The most distinctive feature of this site is a phenylalanine in one of the target's loops, with an aspartate just before it and a proline two positions after. The target is translation initiation factor 1A, a small protein that helps the ribosome begin translation. The binder is a helical miniprotein. Structures and outcomes here are all computed, not measured: a structure prediction model scores each modelled interface, and those scores decide every call on binding.

Target sequence: MSSKKELEKEEQKKQEEIRRAKLPRKENLELFGVVLQLFGGDQIKVSCEDGIERMCRIPGKIKKRVWIRERDIVIVRLWDFQPIKADIIWRYTGVQAEHLKKKGFLNKLPL

Starting binder sequence: GEEEEEGDYRFMERLLRRYLRFRREVEENAGRRSEGEQRELRRRLREFERDLERYPPEFREIMREVLRRLEEEERRQ

That phenylalanine is the target's F81. In the starting model, the binder's F22 and F48 rest against it, while the binder's R18 forms a salt bridge with the target's D80. Further along helix 1, the binder's F11 and L15 cover the target's L29, and F11 also reaches L31 and L78. The binder's D8 pairs with the target's K108, and its Y55 bonds to the target's D50 and R54.

### Variant 1: R14→Y + L15→P + R54→L

The model suggests that R14→Y + L15→P + R54→L leaves affinity for the target much lower than before, so the starting design stays the best so far. Originally, the binder's R14 bonds to the backbone of the target's E27, L15 covers the target's L29, and R54 lies against the target's I84. The variant has no trustworthy modelled placement, so its new contacts can't be read. Proline disrupts helices, and L15 sits within one, which may contribute.

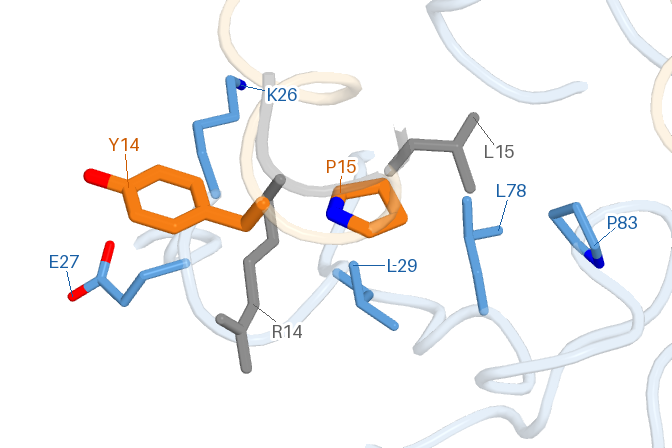
The binder's R14→Y and L15→P near the target's K26, E27, L29, L78 and P83, with old side chains gray, new ones orange and target residues blue. Dashes in these pictures mark polar contacts in a single prediction; the text follows the consensus of the predictions, so the two can differ.

### Variant 2: R14→G + F22→L + V26→I

R14→G + F22→L + V26→I against the target: strongly unfavorable, by prediction. The best design so far is unchanged. R14 gives up its whole side chain, F22 trades its ring against the target's F81 for a smaller leucine, and V26 had no steady target contact to lose. Again the model offers no reliable placement. Losing the aromatic ring at 22 may matter, but the three replacements can't be separated.

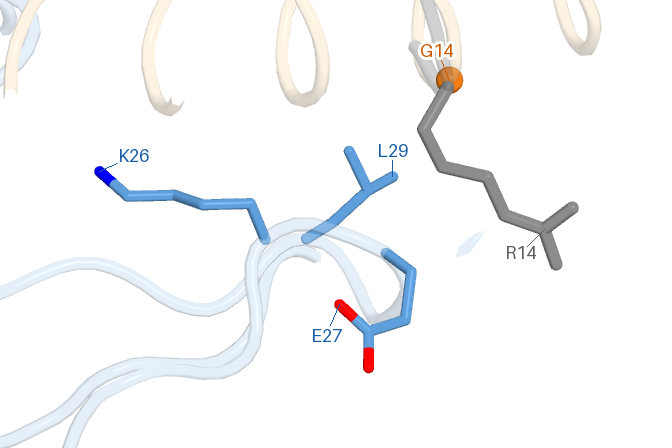
The binder's R14→G laid onto the earlier design's pose, near the target's K26, E27 and L29.

### Variant 3: F59→R + E61→R

With the starting design as the baseline, F59→R + E61→R raises predicted affinity for the target, and both replacements are carried forward. On helix 3, F59 lies against the target's D50. R59 keeps that contact and adds a hydrogen bond to the backbone of the target's E49, though it also sits near the positive K108. Neither E61 nor R61 holds a steady target contact. A plausible reason for the gain is that a positive side chain suits the acidic pair E49 and D50 better than a phenylalanine does.

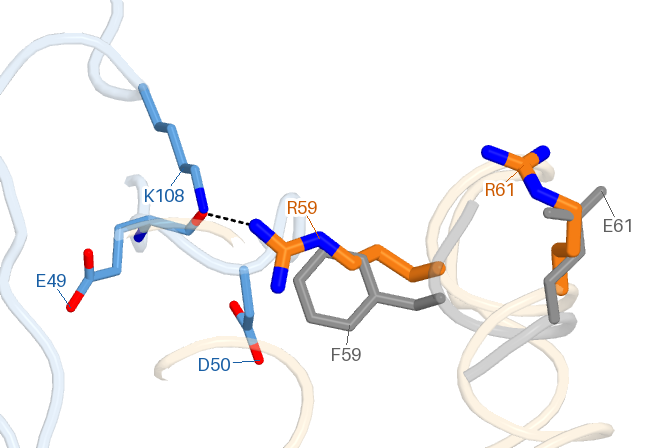
The binder's F59→R and E61→R near the target's E49, D50 and K108.

### Variant 4: R10→N + R44→N

R10→N + R44→N is a large predicted loss for binding, and the best design so far stands. R10 only grazes the target's K26, and N10 has no steady contact. R44 starts with none, and N44 makes a marginal one with the target's F81. Elsewhere, the binder's E4 gains contact with the target's K108. These small shifts don't explain so large a drop.

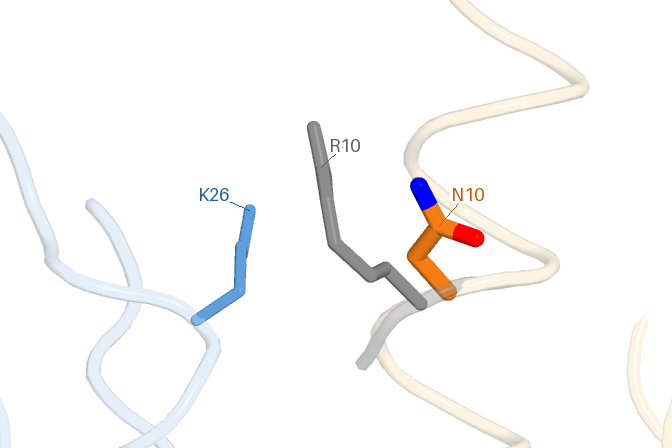
The binder's R10→N near the target's K26.

### Variant 5: R14→F + F48→L + D51→R

Swapping in R14→F + F48→L + D51→R is predicted to leave the binder a much weaker binder of the target, so nothing is carried forward. F48, on helix 2, sits against the target's F81 and P83; D51, on the same helix, meets the target's P83 and I84. R14 holds the backbone of the target's E27. The variant's placement is too uncertain to show what replaces these contacts. Leucine's lack of an aromatic ring beside F81 may be part of the cost.

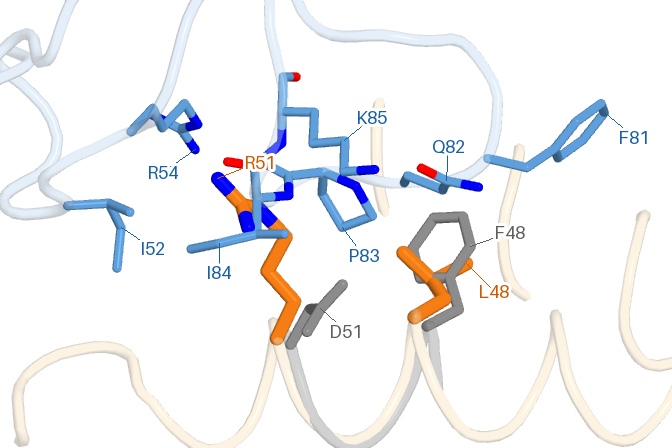
The binder's F48→L and D51→R laid onto the earlier design's pose, near the target's I52, R54, F81, Q82, P83, I84 and K85.

### Variant 6: L15→Y + R18→H

The binding call for L15→Y + R18→H against the target is a large predicted loss, and the best design so far holds. L15 covers the target's L29, while R18 contacts L29 and forms a salt bridge with the target's D80. The new interface can't be modelled with confidence. Histidine is shorter than arginine and often uncharged, so a weakened pairing with D80 is one possible cause, with L15→Y another.

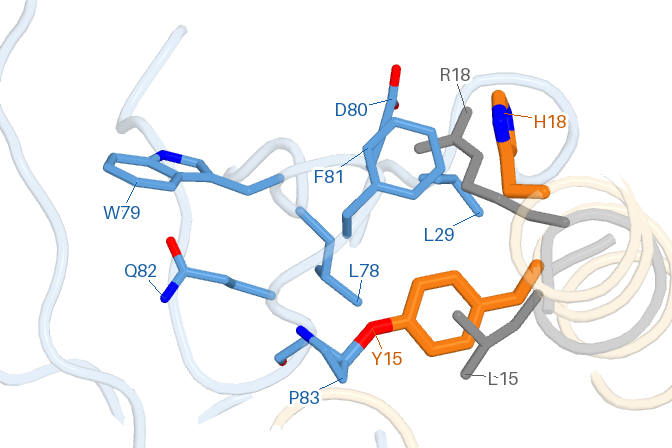
The binder's L15→Y and R18→H near the target's L29, L78, W79, D80, F81, Q82 and P83.

### Variant 7: R54→M + R59→K

The model suggests that R54→M + R59→K leaves affinity for the target lower than before, and neither replacement is kept. M54 still rests on the target's I84, as R54 does. K59 stays against the target's D50 and near K108, but loses the arginine's hydrogen bond to the backbone of E49. The binder's E4 picks up contact with K108. The lost bond is the clearest visible change, though it doesn't prove which replacement is responsible.

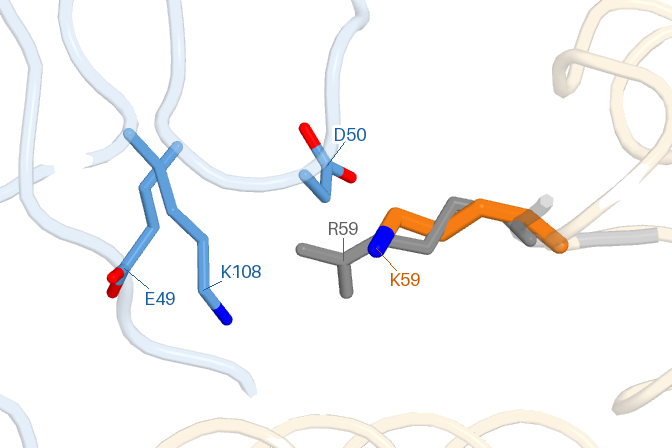
The binder's R59→K near the target's E49, D50 and K108.

### Variant 8: R21→K + E25→L

R21→K + E25→L against the target: no meaningful predicted effect. The best design so far is retained. Both positions are on helix 1, and neither has a steady target contact before or after. With no role at the interface to disturb, a flat result is what one would expect.

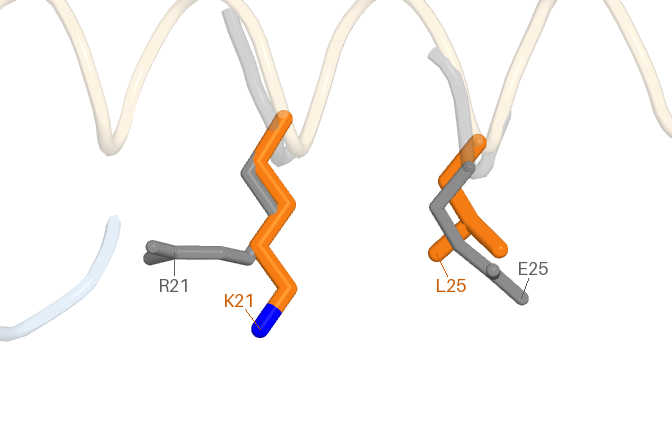
The binder's R21→K and E25→L, with no target residue close enough to be drawn.

### Variant 9: G7→W + D8→Y + Y55→R

With the best design so far as the baseline, G7→W + D8→Y + Y55→R sharply lowers predicted affinity for the target, and that baseline stays. W7 spreads over the target's K26, L31, E49, D50 and K108, where G7 only grazed K26. Y8 loses D8's salt bridge with K108. R55 forms a salt bridge with the target's D50 and keeps I52, but now faces the like-charged R54 to which Y55 had bonded. Nearby, the binder's R18 loses contact with D80. Removing the negative charge opposite K108 probably costs something, though the variant doesn't isolate it.

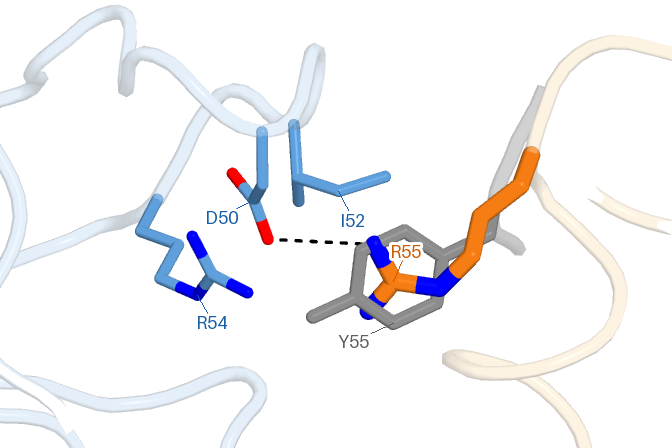
The binder's Y55→R near the target's D50, I52 and R54.

### Variant 10: F48→Y + R54→F

F48→Y + R54→F is a predicted loss for binding, and the best design so far remains. Y48 still meets the target's F81 and P83, and F54 still meets the target's I84. The contact pattern therefore doesn't explain the result. One possibility is that tyrosine's polar hydroxyl is less welcome in this nonpolar patch.

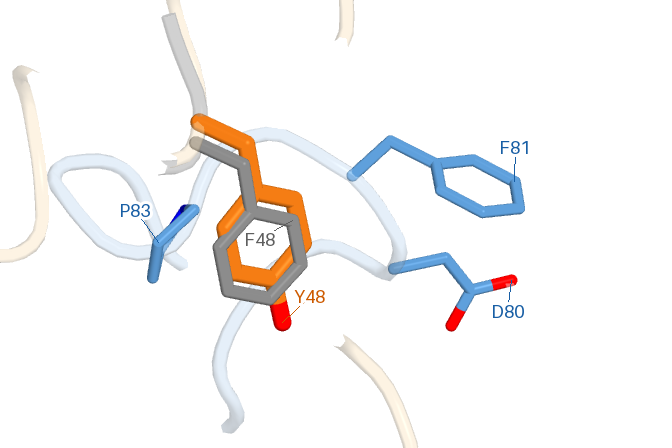
The binder's F48→Y near the target's D80, F81 and P83.

### Variant 11: G7→Q + R14→N

Swapping in G7→Q + R14→N is predicted to leave the binder about as good a binder of the target, so the best design so far is not replaced. Q7 makes fuller contact with the target's K26. N14 bonds to the backbone of K26 instead of E27, still touches E27, and gives up L29. The binder's F11 also gains contact with the target's D50. New contacts may simply offset the lost ones.

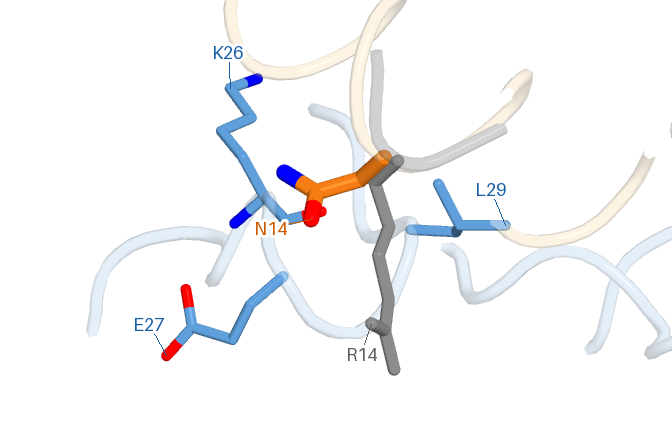
The binder's R14→N near the target's K26, E27 and L29.

### Variant 12: F11→M + R18→K + F22→L

The binding call for F11→M + R18→K + F22→L against the target is a large predicted loss, with nothing carried forward. M11 keeps the target's K26 and L31 but loses L29 and L78. K18 retains the salt bridge with D80 and contact with L29, and L22 still touches F81. The binder's E4 and D8 gain salt bridges with the target's K108 and K26, respectively, while R59 loses its bond to E49. Methionine's poorer cover of the leucines is a likely contributor.

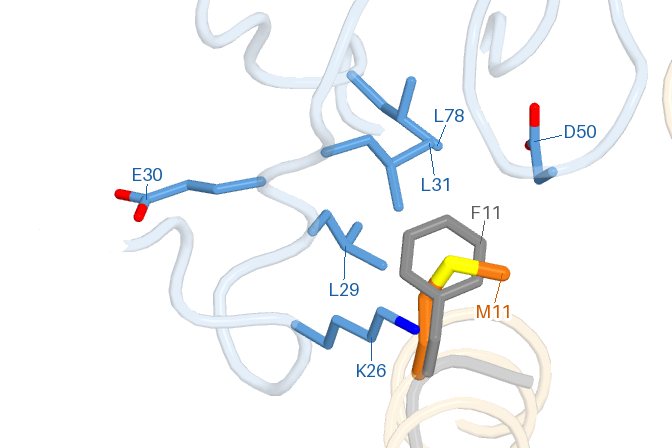
The binder's F11→M near the target's K26, L29, E30, L31, D50 and L78.

### Variant 13: R54→N + R59→Y

The model suggests that R54→N + R59→Y leaves affinity for the target lower than before, and the best design so far stands. N54 loses the target's I84 and only skims I52. Y59 stays against the target's D50 and bonds to K108, but no longer reaches the backbone of E49. The binder's L15 gains the target's P83. Tyrosine brings no positive charge to the acidic E49 and D50, which may outweigh its new bond.

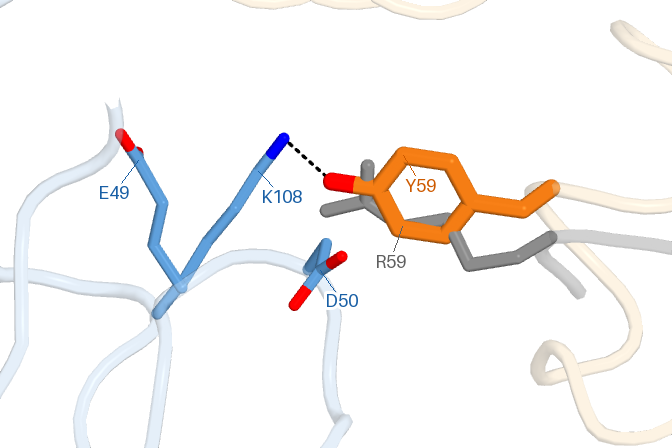
The binder's R59→Y near the target's E49, D50 and K108.

### Variant 14: L15→Y + R54→Y

L15→Y + R54→Y against the target: strongly unfavorable, by prediction. Neither replacement is kept. L15 normally covers the target's L29, and R54 the target's I84. The model can't place this variant reliably. Tyrosine is bulkier and more polar than leucine, so a poor fit beside L29 is plausible, but R54→Y may share the blame.

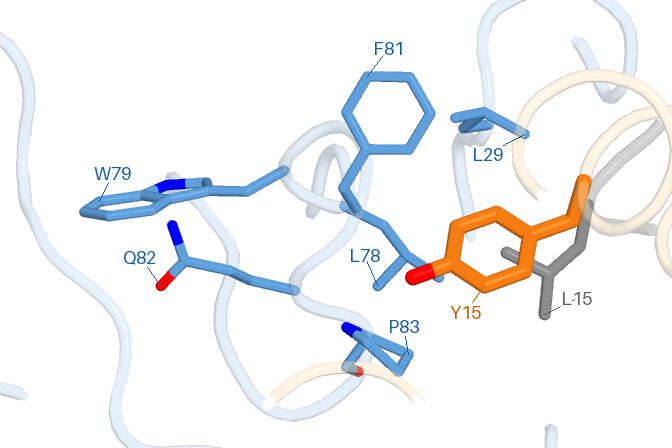
The binder's L15→Y near the target's L29, L78, W79, F81, Q82 and P83.

### Variant 15: G7→S + R14→G + D51→V

With the best design so far as the baseline, G7→S + R14→G + D51→V raises predicted affinity for the target, and all three are carried forward. S7 bonds to the target's K26. G14 retains only marginal contact with E27 and L29, but the binder's R18 now bonds to E27's backbone, and L15 reaches P83. V51 meets the target's P83 and I84 just as D51 did. Elsewhere, R54 loses I84, Y55 loses its bond to the target's R54, and R59 loses its bond to E49. A nonpolar valine plausibly suits P83 and I84 better than a charged aspartate, though the gain belongs to the set.

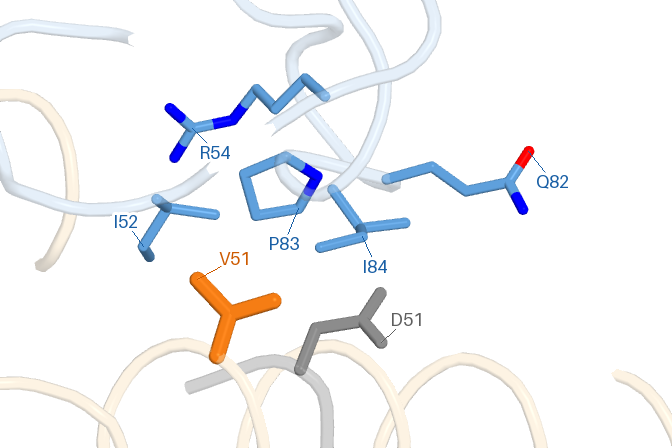
The binder's D51→V near the target's I52, R54, Q82, P83 and I84.

### Variant 16: R10→N + R21→K

R10→N + R21→K is roughly binding-neutral by prediction, and the best design so far is unchanged. N10 has the same marginal contact with the target's K26 and E27 as R10. K21 keeps a light touch on F81 and loses an equally light one on D80. With so little contact at stake, a flat result is unsurprising.

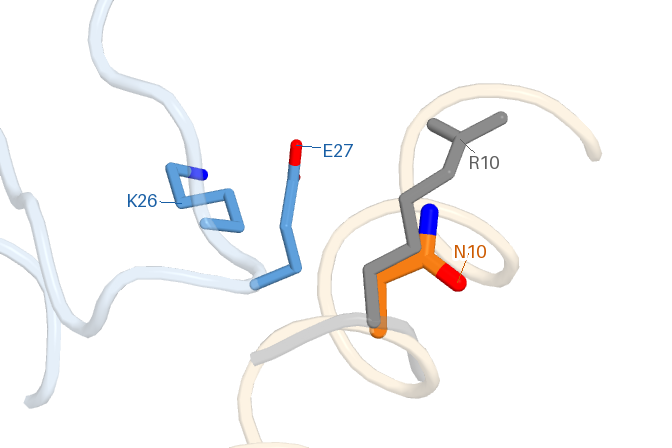
The binder's R10→N near the target's K26 and E27.

### Variant 17: R10→Q + F11→W

Swapping in R10→Q + F11→W is predicted to leave the binder a weaker binder of the target, so both are dropped. Q10 loses its slight contacts. W11 keeps all four of F11's partners, the target's K26, L29, L31 and L78, and adds a hydrogen bond to the backbone of E30. The binder's R54 loses the target's I52. The contacts don't fully account for the loss; tryptophan's extra bulk may fit less comfortably.

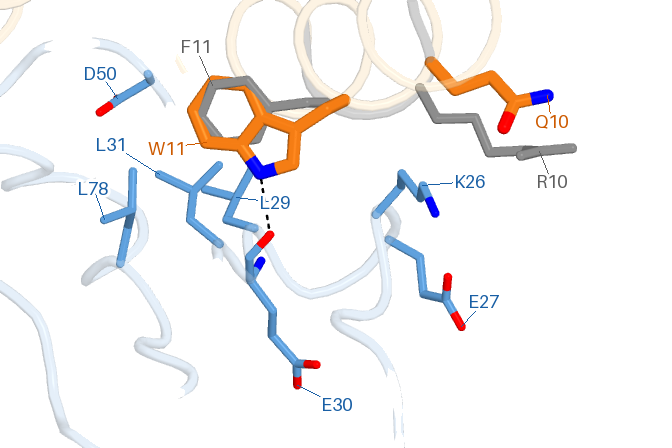
The binder's R10→Q and F11→W near the target's K26, L29, L31, L78, E27, E30 and D50.

### Variant 18: R18→A + R44→E + V51→Y

The binding call for R18→A + R44→E + V51→Y against the target is a large predicted loss, and the best design so far is kept. A18 loses the salt bridge with D80 and the bond to E27's backbone. E44 has only a faint hold on the target's Q82, which R44 covers more fully. Y51 swaps P83 for I52 while keeping I84, and the binder's E47 loses its contacts with Q82 and I84. Alanine has no charge to offer D80, a likely part of the cost.

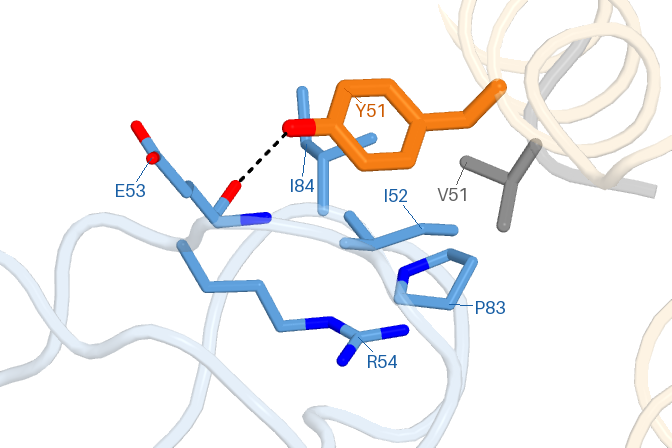
The binder's V51→Y near the target's I52, E53, R54, P83 and I84.

### The design that stands

The overall best is the variant 15 design, which carries G7→S, R14→G, D51→V, F59→R and E61→R. It is predicted to bind far better than the starting design.

Final binder sequence: GEEEEESDYRFMEGLLRRYLRFRREVEENAGRRSEGEQRELRRRLREFERVLERYPPERRRIMREVLRRLEEEERRQ

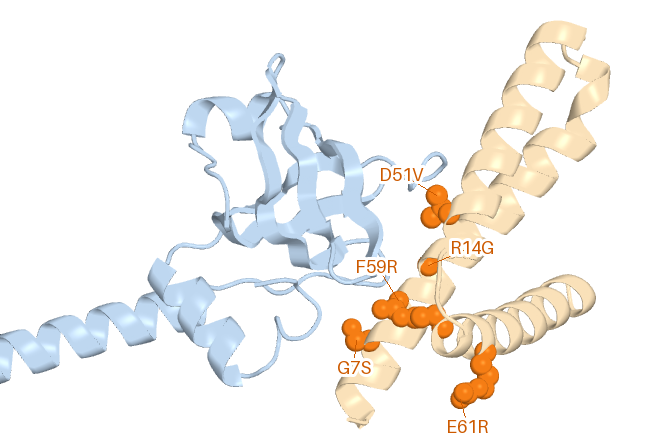
The whole final complex, with the target pale blue, the binder pale orange and the side chains that differ from the start shown as orange spheres.

### What this target wants from a binder

The predictions favor a nonpolar core with charges matched around it. On helix 1, keep F11 over the target's L29, L31 and L78, L15 over L29, and F22 against F81; on helix 2, keep F48 against F81 and P83. Every replacement tried at these positions belongs to a losing variant, always alongside others, so the pattern is consistent but not isolated.

Arginine is the safest choice at 18, facing D80: histidine, lysine and alanine all appear in large predicted losses. Lysine's case is a caution, because it keeps the salt bridge and its variant still fails. Acidic E4 and D8 suit the target's K108, though only D8 has been replaced. At 59, arginine is favored near E49 and D50, while lysine and tyrosine appear in weaker variants, each paired with a change at 54. Its bond to E49's backbone seems dispensable, since the final design lacks it.

At 51, valine belongs to a winning set, and arginine and tyrosine to losing ones, so a small nonpolar side chain is the better bet beside P83 and I84. Position 14 needs no large side chain: glycine is in the final design, and asparagine is tolerated alongside G7→Q. Small or polar residues also work at 7, while tryptophan there comes with a large loss.

Leave R44, R54 and Y55 alone unless testing them singly, because every variant that changes them loses. Positions 21 and 25 look free to vary. Position 10 tolerates asparagine beside R21→K, but its other variants lose. The most useful next step is to test single replacements, especially at 18, 51 and 59, where the predictions point somewhere but can't yet assign credit.